The starting design was a 71-residue, three-helix minibinder directed at a bacterial methylated-DNA--protein-cysteine methyltransferase, a DNA repair protein.

Target sequence: MNVYTQFESPIGQITVNANDEGLLGVWYESHKMELSEFGTRADDHPILKLTVTQLKEYFRGDRRDFSIPLAAKGTEFQNKVWKALTTIPYGKTWCYKDLAIAVGNPKASQAVGGANGKNPISIIVPCHRVIGKNGSLTGYAGGVDIKEKLLALESNK

Starting binder: QPLPEVSPEEMAKIRELRDDVSIRVYDQYLKQGREDVADEVAKREMREVLRKNGYSQEEADALADYLFKDD

Folding the sequences together gives this model.
């Protein structure tokens, strides 16, 4: 059974959705998802409460790493890319070629970029930490403005 | 071959098609242990996708070359 909750954050309203196995997604308003796609509102669901707590800690600068069960699934290739994203340290960035190398195929920059853009679990799976060769922030599904805010948050000491 | 003039909205749709083709082809060839050819196959399939979306062969070739160039 799919459940969701919403909370206010420095980057706007965030929707988080889960099933009984774990977190399915973290969504911004700019993702333009319909509420019907998230399931039933359940503010007291343990996975959703855990997720909201850890994201609020992240936005305060009190959390760098997450410990939340994840249940989102894509194709085998997408899952491989999303797993590699979790290895990018807080406050660091990779280019798309670095990500391609990390998944074991240095020629796959366009494909890993596509998979990066389809990441359903924003922030926790840190697709915002991947940038273009010249520092370009284009191609982020949440929009360039949100990506800039997340990167600035992570570089603030 | 010159790159066709397309609107920003049209280019965004084309990049989404490129991403979808690339993900599908890499997934297919990963499963076969043949990721080594996946980029070449994805570029070829992108030309076909562009043709099905109303681009001429010349436009499809130019767009695919542009979209799959190395950084």
């Amino acid at each position: 059974m799919n459940v969701y909750t919403q909370f206010e954050s420095p980057i706007g309203q965030i929707t988080v959705n889960a099933n009984d196995e774990g977190l399915l997604g973290v969504w911004y308003e700019s993702h333009k998802m319909e509420l019907s796609e998230f399931g039933t509102r359940a503010d007291d669901h343990p996975i959703l409460k855990l997720t909201v707590t850890q994201l609020k800690e992240y936005f305060r600068g009190d959390r760098r790493d997450f410990s939340i069960p994840l249940a989102a699934k894509g194709t085998e290739f997408q899952n491989k890319v999303w797993k590699a994203l979790t290895t990018i340290p807080y406050g660091k960035t990779w280019c798309y070629k670095d990500l391609a190398i990390a998944v074991g195929n240095p020629k796959a920059s366009q494909a890993v970029g596509g998979a990066n853009g389809k990441n359903p679990i924003s922030i926790i799976v840190p697709c915002h930490r991947v940038i273009g060769k010249n520092g370009s922030l284009t191609g982020y599904a949440g929009g360039v403005d949100i990506k800039e805010k997340l990167l600035a948050l992570e570089s603030n000491k | 071959q010159p790159l066709p003039e397309v609107s920003p909205e049209e280019m965004a749709k084309i990049r989404e098609l490129r991403d979808d083709v690339s993900i599908r082809v890499y997934d297919q060839y990963l499963k076969q242990g043949r990721e080594d050819v996946a980029d070449e196959v994805a570029k070829r399939e992108m030309r076909e996708v562009l043709r099905k979306n109303g681009y001429s062969q010349e436009e499809a070739d130019a767009l695919a070359d542009y979209l799959f160039k190395d950084d």

All structures and binding effects here were computed, and experiments might show otherwise.

The binder's first helix supplied most of the interface. Its Ile23 lay against target Gln78, Gly114, Ala115 and Lys118, and its Tyr26 against target Phe77, Ala108 and Ala111. Binder Asp27 hydrogen-bonded to the target backbone at Glu76 and Phe77, while binder Asp20 and Glu35 formed salt bridges with target Lys118 and Lys80, respectively. Each mutant was built on and compared with the best design so far, called the reference.

## Mutant 1: Ser22Ala

The likely effect of Ser22Ala was stronger predicted binding. Both side chains rested on target Ala111 from the first helix, and binder Arg18 gained a hydrogen bond to target Gln110. A methyl group probably suited this small nonpolar patch better than a hydroxyl, which is costly to take out of water. This mutant became the reference.

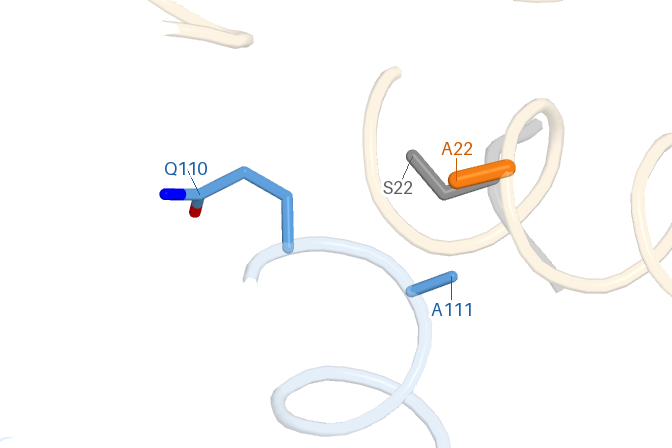
Ser22Ala beside target Gln110 and Ala111, with the old side chain gray, the new one orange and target residues blue. Here and below, any dashes link polar atoms that lie close in one sampled model; the discussion ignores those that don't recur across predictions.

## Mutant 2: Asp19Leu + Tyr26Trp

Modelled binding after Asp19Leu + Tyr26Trp was sharply reduced. Asp19 had touched target Gly114, and Tyr26 had covered the patch around target Phe77; the mutant could not be placed reliably. The larger indole may not have fitted, although either swap could have been responsible.

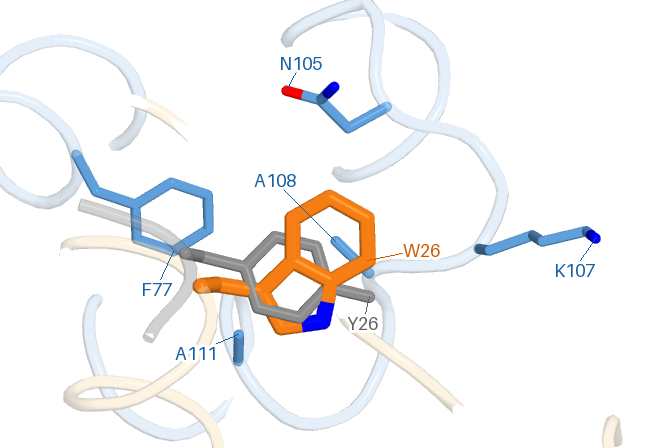
Tyr26Trp with target Phe77, Ala108 and Ala111.

## Mutant 3: Ile23Ala

Predicted affinity following Ile23Ala turned out far lower. Isoleucine had spanned the target surface from Gln78 to Lys118, and with alanine no dependable binding arrangement emerged. This lone swap suggested that the site needed more side chain than a methyl group.

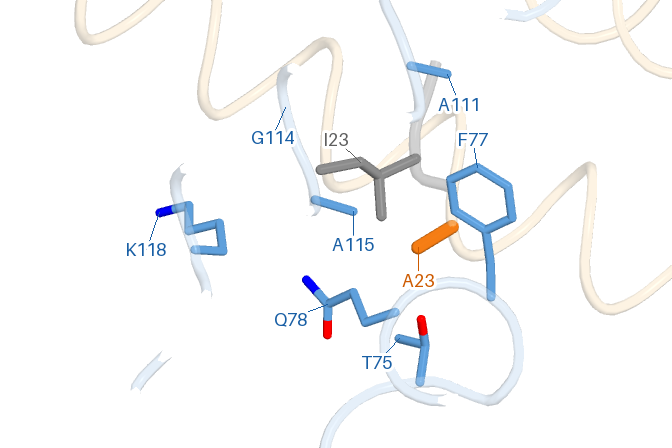
Ile23Ala amid target Gln78, Gly114, Ala115 and Lys118.

## Mutant 4: Asp39Gly + Asp71Arg

For computed binding, Asp39Gly + Asp71Arg was very harmful. In the reference, second-helix Asp39 lay against target Lys107, and terminal Asp71 made a backbone hydrogen bond with target Lys133. The mutant's position was uncertain. Glycine may have loosened the helix, or arginine may have been repelled by the target's lysines.

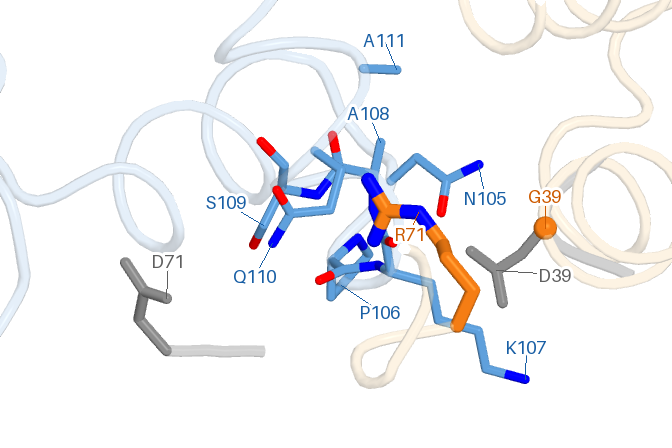
Asp39Gly + Asp71Arg laid onto the reference pose, near target Lys107, Ser109 and Gln110.

## Mutant 5: Arg18His + Asp20Gln

Introduced into the first helix, Arg18His + Asp20Gln gave a severely compromised predicted affinity. Arg18 had hydrogen-bonded to target Gln110 and Asp20 had paired with target Lys118. No trustworthy complex resulted, so histidine's shorter reach and glutamine's lack of charge remained only possible causes.

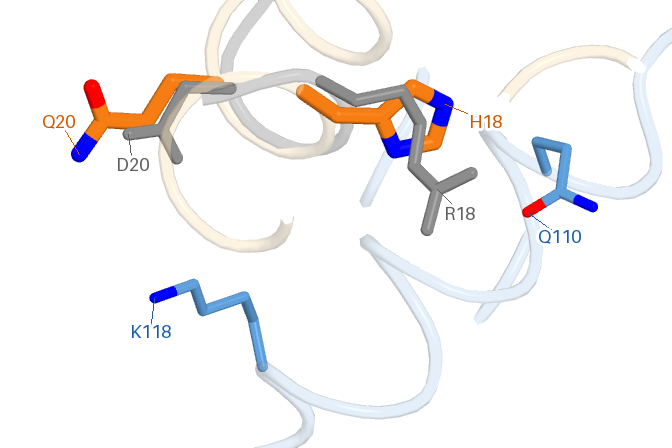
Arg18His + Asp20Gln with target Gln110 and Lys118.

## Mutant 6: Asp20Thr + Lys31Gln

Per the model, binding after Asp20Thr + Lys31Gln moved downward from the reference. Thr20 kept no lasting contact where aspartate had bridged to target Lys118, and Gln31 only grazed target Glu76, on which lysine had rested. Each swap removed a charge complementary to its target neighbor, which plausibly explained the decline.

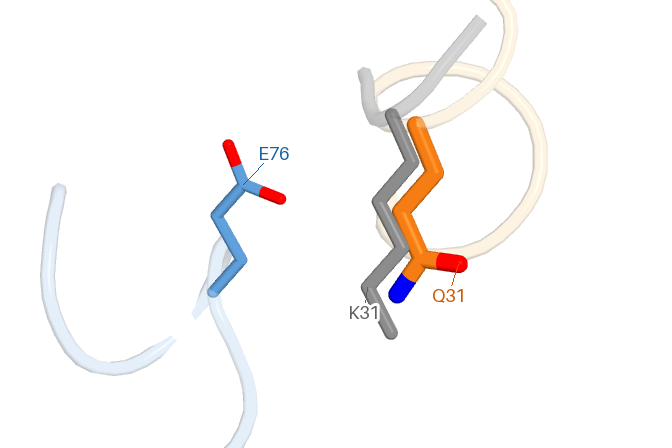
Lys31Gln beside target Glu76.

## Mutant 7: Asp19Thr + Ile23Phe

The expected effect of Asp19Thr + Ile23Phe was much weaker binding. Both original residues had met target Gly114, and the mutant found no well-defined position. A rigid ring may have been too bulky so close to the target helix, though the threonine could also have contributed.

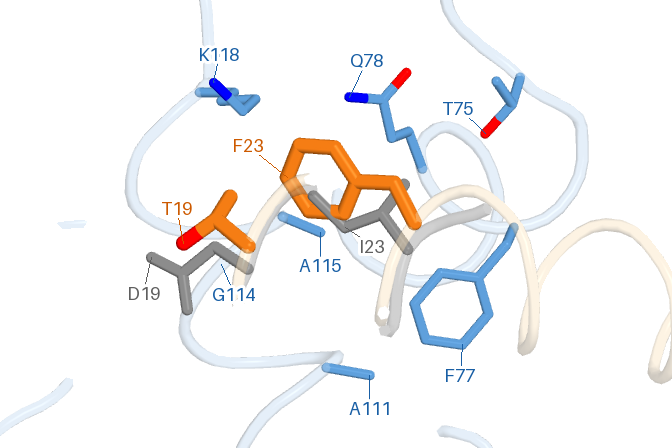
Asp19Thr + Ile23Phe superposed on the reference pose, with target Gln78, Gly114 and Lys118.

## Mutant 8: Arg18Lys + Ile23Asp

Binding after Arg18Lys + Ile23Asp was predicted to be greatly reduced. The swaps replaced the binder's hydrogen-bond partner for target Gln110 and its nonpolar cover for target Ala115, leaving no credible docking geometry. Although target Lys118 offered an opposite charge, aspartate was perhaps too short to pair with it while filling the site.

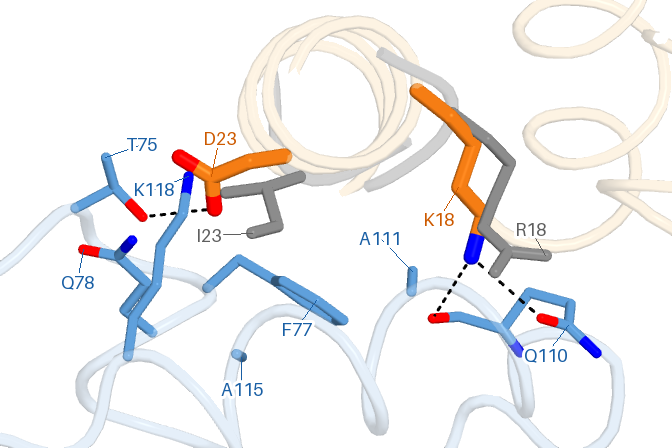
Arg18Lys + Ile23Asp with target Gln78, Gln110, Ala115 and Lys118.

## Mutant 9: Ile23Met + Lys69Glu

Computed affinity following Ile23Met + Lys69Glu turned out far higher. Met23 retained target Gly114, Ala115 and Lys118 as neighbors and exchanged Gln78 for Ala111. In the third helix, Glu69 made a backbone hydrogen bond with target Gln110, which Lys69 had only brushed in the reference. Binder Ala22 also reached Gln110, and binder Tyr26 and Glu35 gained contacts with target Asn105, although the Arg18 hydrogen bond and Asp20 salt bridge were lost.

Flexible methionine may have let the helix settle more comfortably, but neither swap was tested alone. Both passed into the new reference.

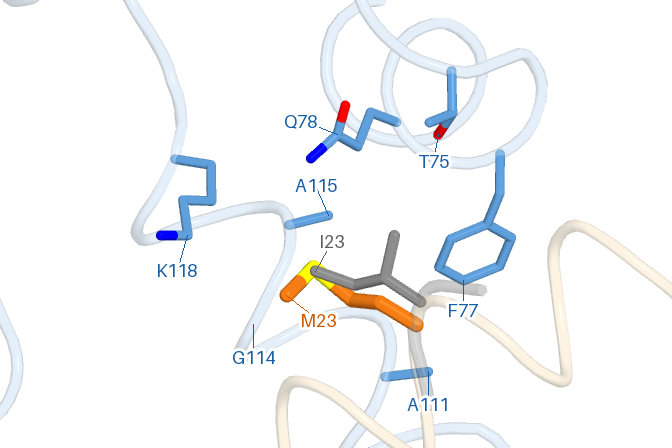
Ile23Met among target Gln78, Ala111, Gly114, Ala115 and Lys118.

## Mutant 10: Ala22Val + Met23Phe

For modelled binding, Ala22Val + Met23Phe was highly damaging. Ala22 and Met23 had both lain against target Ala111, and their replacements yielded no reliable placement. Adding a branch and a ring side by side probably crowded a closely fitted surface.

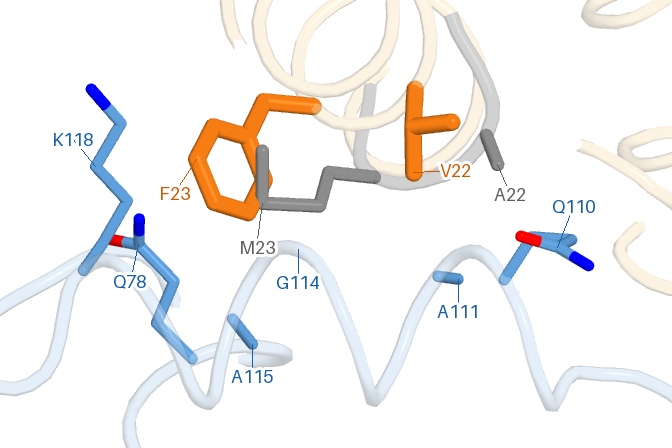
Ala22Val + Met23Phe with target Gln110, Ala111, Ala115 and Lys118.

## Mutant 11: Asp27Glu + Asp70Tyr

Introduced into the binder, Asp27Glu + Asp70Tyr left the expected affinity badly compromised. Glu27 hydrogen-bonded to target Thr75 but gave up aspartate's bonds to the backbone of target Glu76 and Phe77, and binder Leu30 lost touch with those residues. In the tail, Tyr70 made no stable contact in place of a salt bridge with target Lys97. The extra methylene at position 27 may have carried the carboxylate past the backbone amides at the start of the target helix, with the missing salt bridge possibly adding to the cost.

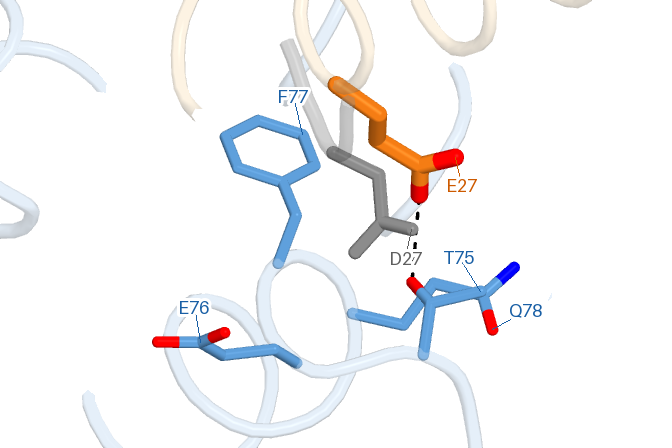
Asp27Glu beside target Thr75, Glu76 and Phe77.

## Mutant 12: Ala22Val + Asp71Leu

Per the model, binding after Ala22Val + Asp71Leu moved steeply downward. Ala22 had sat against target Gln110 and Ala111, whereas Asp71 scarcely reached target Lys133. The new contacts could not be established. Valine's presence in another large loss hinted at limited room at position 22, without isolating it as the cause.

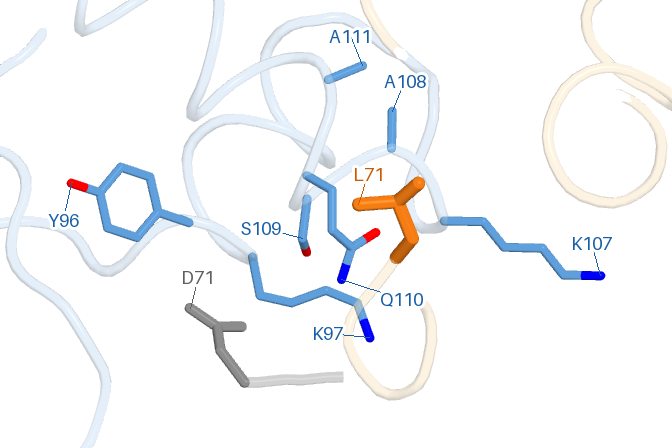
Asp71Leu overlaid on the reference pose, near target Lys97, Ser109 and Gln110.

## Mutant 13: Leu30Arg

The likely effect of Leu30Arg was far weaker predicted binding. Leucine, late in the first helix, had leaned on target Glu76 and Phe77, and the arginine mutant had no convincing bound position. A charged group was presumably a poor substitute for hydrocarbon beside the phenyl ring.

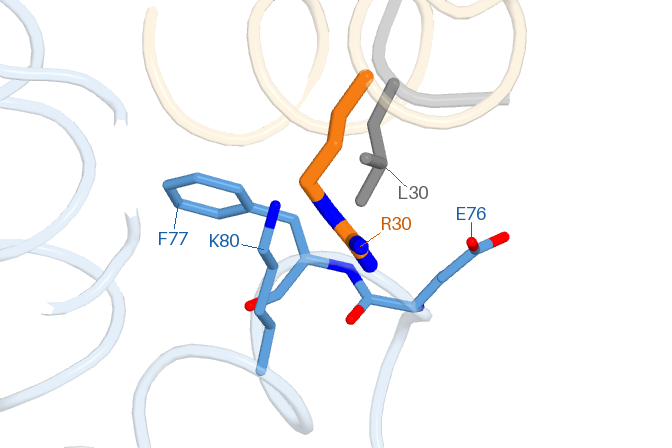
Leu30Arg laid onto the reference pose, with target Glu76, Phe77 and Lys80.

## Mutant 14: Met23Glu + Asp39Tyr

Binding after Met23Glu + Asp39Tyr was predicted to improve. Glu23 lay along target Phe77, Ala115 and Lys118, hydrogen-bonded to Gln78 and formed a salt bridge with Lys118. Tyr39, like aspartate, rested on target Lys107. Binder Asp20 regained its salt bridge and Asp71 met target Ser109, while Glu69 and Asp70 lost their bonds to target Gln110 and Lys97.

Glutamate seemed long enough both to cover the site and to reach polar partners, though tyrosine may have shared the credit. The pair was carried forward as the reference.

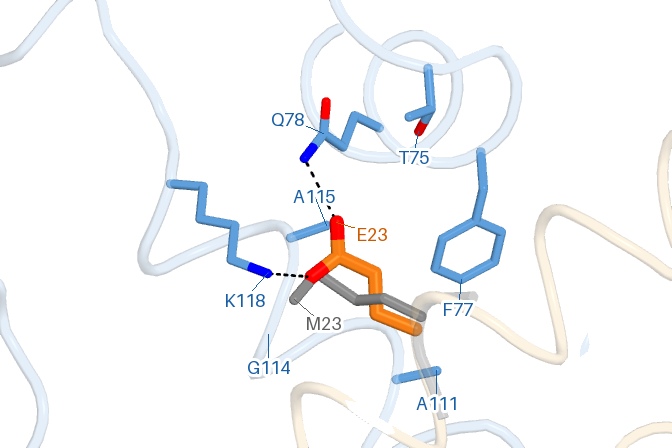
Met23Glu with target Phe77, Gln78, Ala115 and Lys118.

## Mutant 15: Leu30Arg

On the new reference, computed affinity following Leu30Arg again turned out far lower. Arg30 traded leucine's packing for a salt bridge with target Glu76, but came close to the like charge of target Lys80. Binder Glu35 lost its bridge to that lysine, and Asp27 its bond to the Glu76 backbone. The new ion pair apparently could not repay what it disrupted.

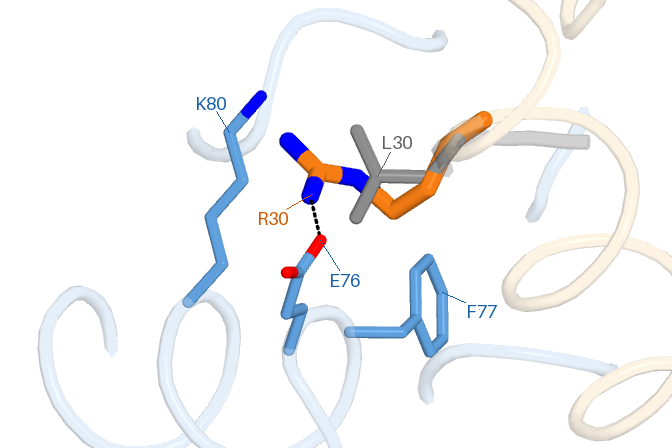
Leu30Arg beside target Glu76, Phe77 and Lys80.

## Mutant 16: Lys31Arg

For predicted binding, Lys31Arg was essentially inconsequential. Arginine settled against target Glu76, which lysine had only skimmed, while binder Asp71 left target Ser109. With the charge conserved, these peripheral changes seemed to matter little, and the reference kept lysine.

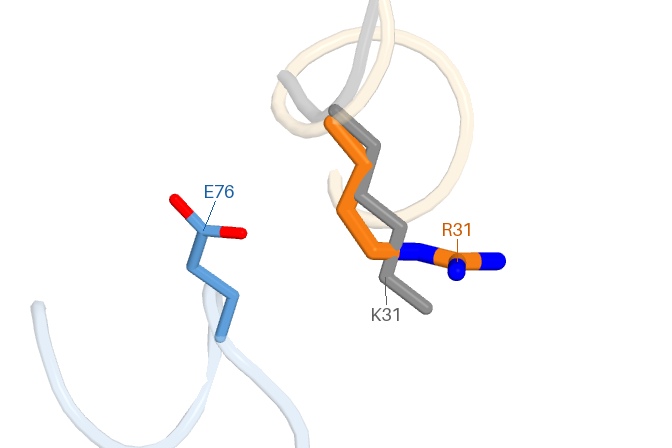
Lys31Arg next to target Glu76.

## Mutant 17: Ala22Asn + Glu23Thr

Introduced together, Ala22Asn + Glu23Thr gave a heavily compromised modelled affinity. Asn22 touched target Ala111 but not Gln110, and Thr23 merely rested on target Gln78. The salt bridges from binder positions 20 and 23 to target Lys118 disappeared, and binder Asp27 came near the like charge of target Glu76. Threonine probably lacked the reach, and asparagine may have displaced the helix.

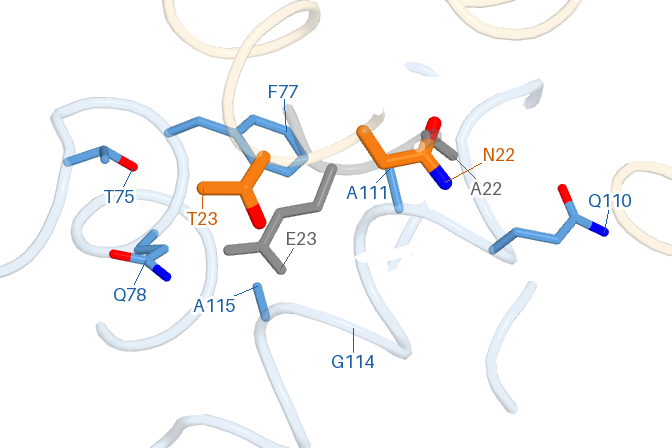
Ala22Asn + Glu23Thr with target Gln78, Gln110, Ala111 and Ala115.

## What the target favored

The best design was mutant 14, which carried Ser22Ala + Ile23Glu + Asp39Tyr + Lys69Glu relative to the start. It was predicted to bind far better than the starting design, through a confidently modelled interface.

Final binder: QPLPEVSPEEMAKIRELRDDVAERVYDQYLKQGREDVAYEVAKREMREVLRKNGYSQEEADALADYLFEDD

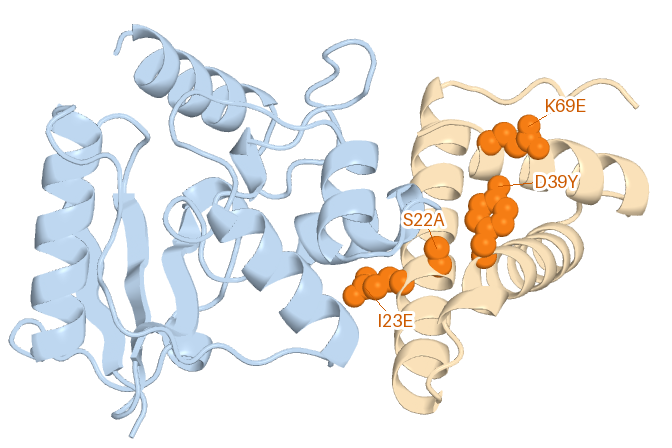
The final complex, with the target pale blue, the binder pale orange and side chains that differ from the start as orange spheres.

The predictions favored an interface carried by binder positions 22, 23, 26, 27 and 30. Position 22 did best with a small, nonpolar alanine against target Ala111. Position 23 accepted isoleucine, but gains came with long, unbranched methionine and then glutamate, which bonded to target Gln78 and Lys118. Around target Phe77, the best design kept aromatic Tyr26, short backbone-binding Asp27 and aliphatic Leu30, flanked by acidic Asp20 and Glu35 facing target lysines. The separate value of Tyr39 and Glu69 remained unknown.

The predictions argued most directly against alanine at 23 and arginine at 30. On the evidence of paired swaps only, they also disfavored larger residues at 22, aromatic or short polar ones at 23, tryptophan at 26, glutamate at 27 and loss of the charge at 20.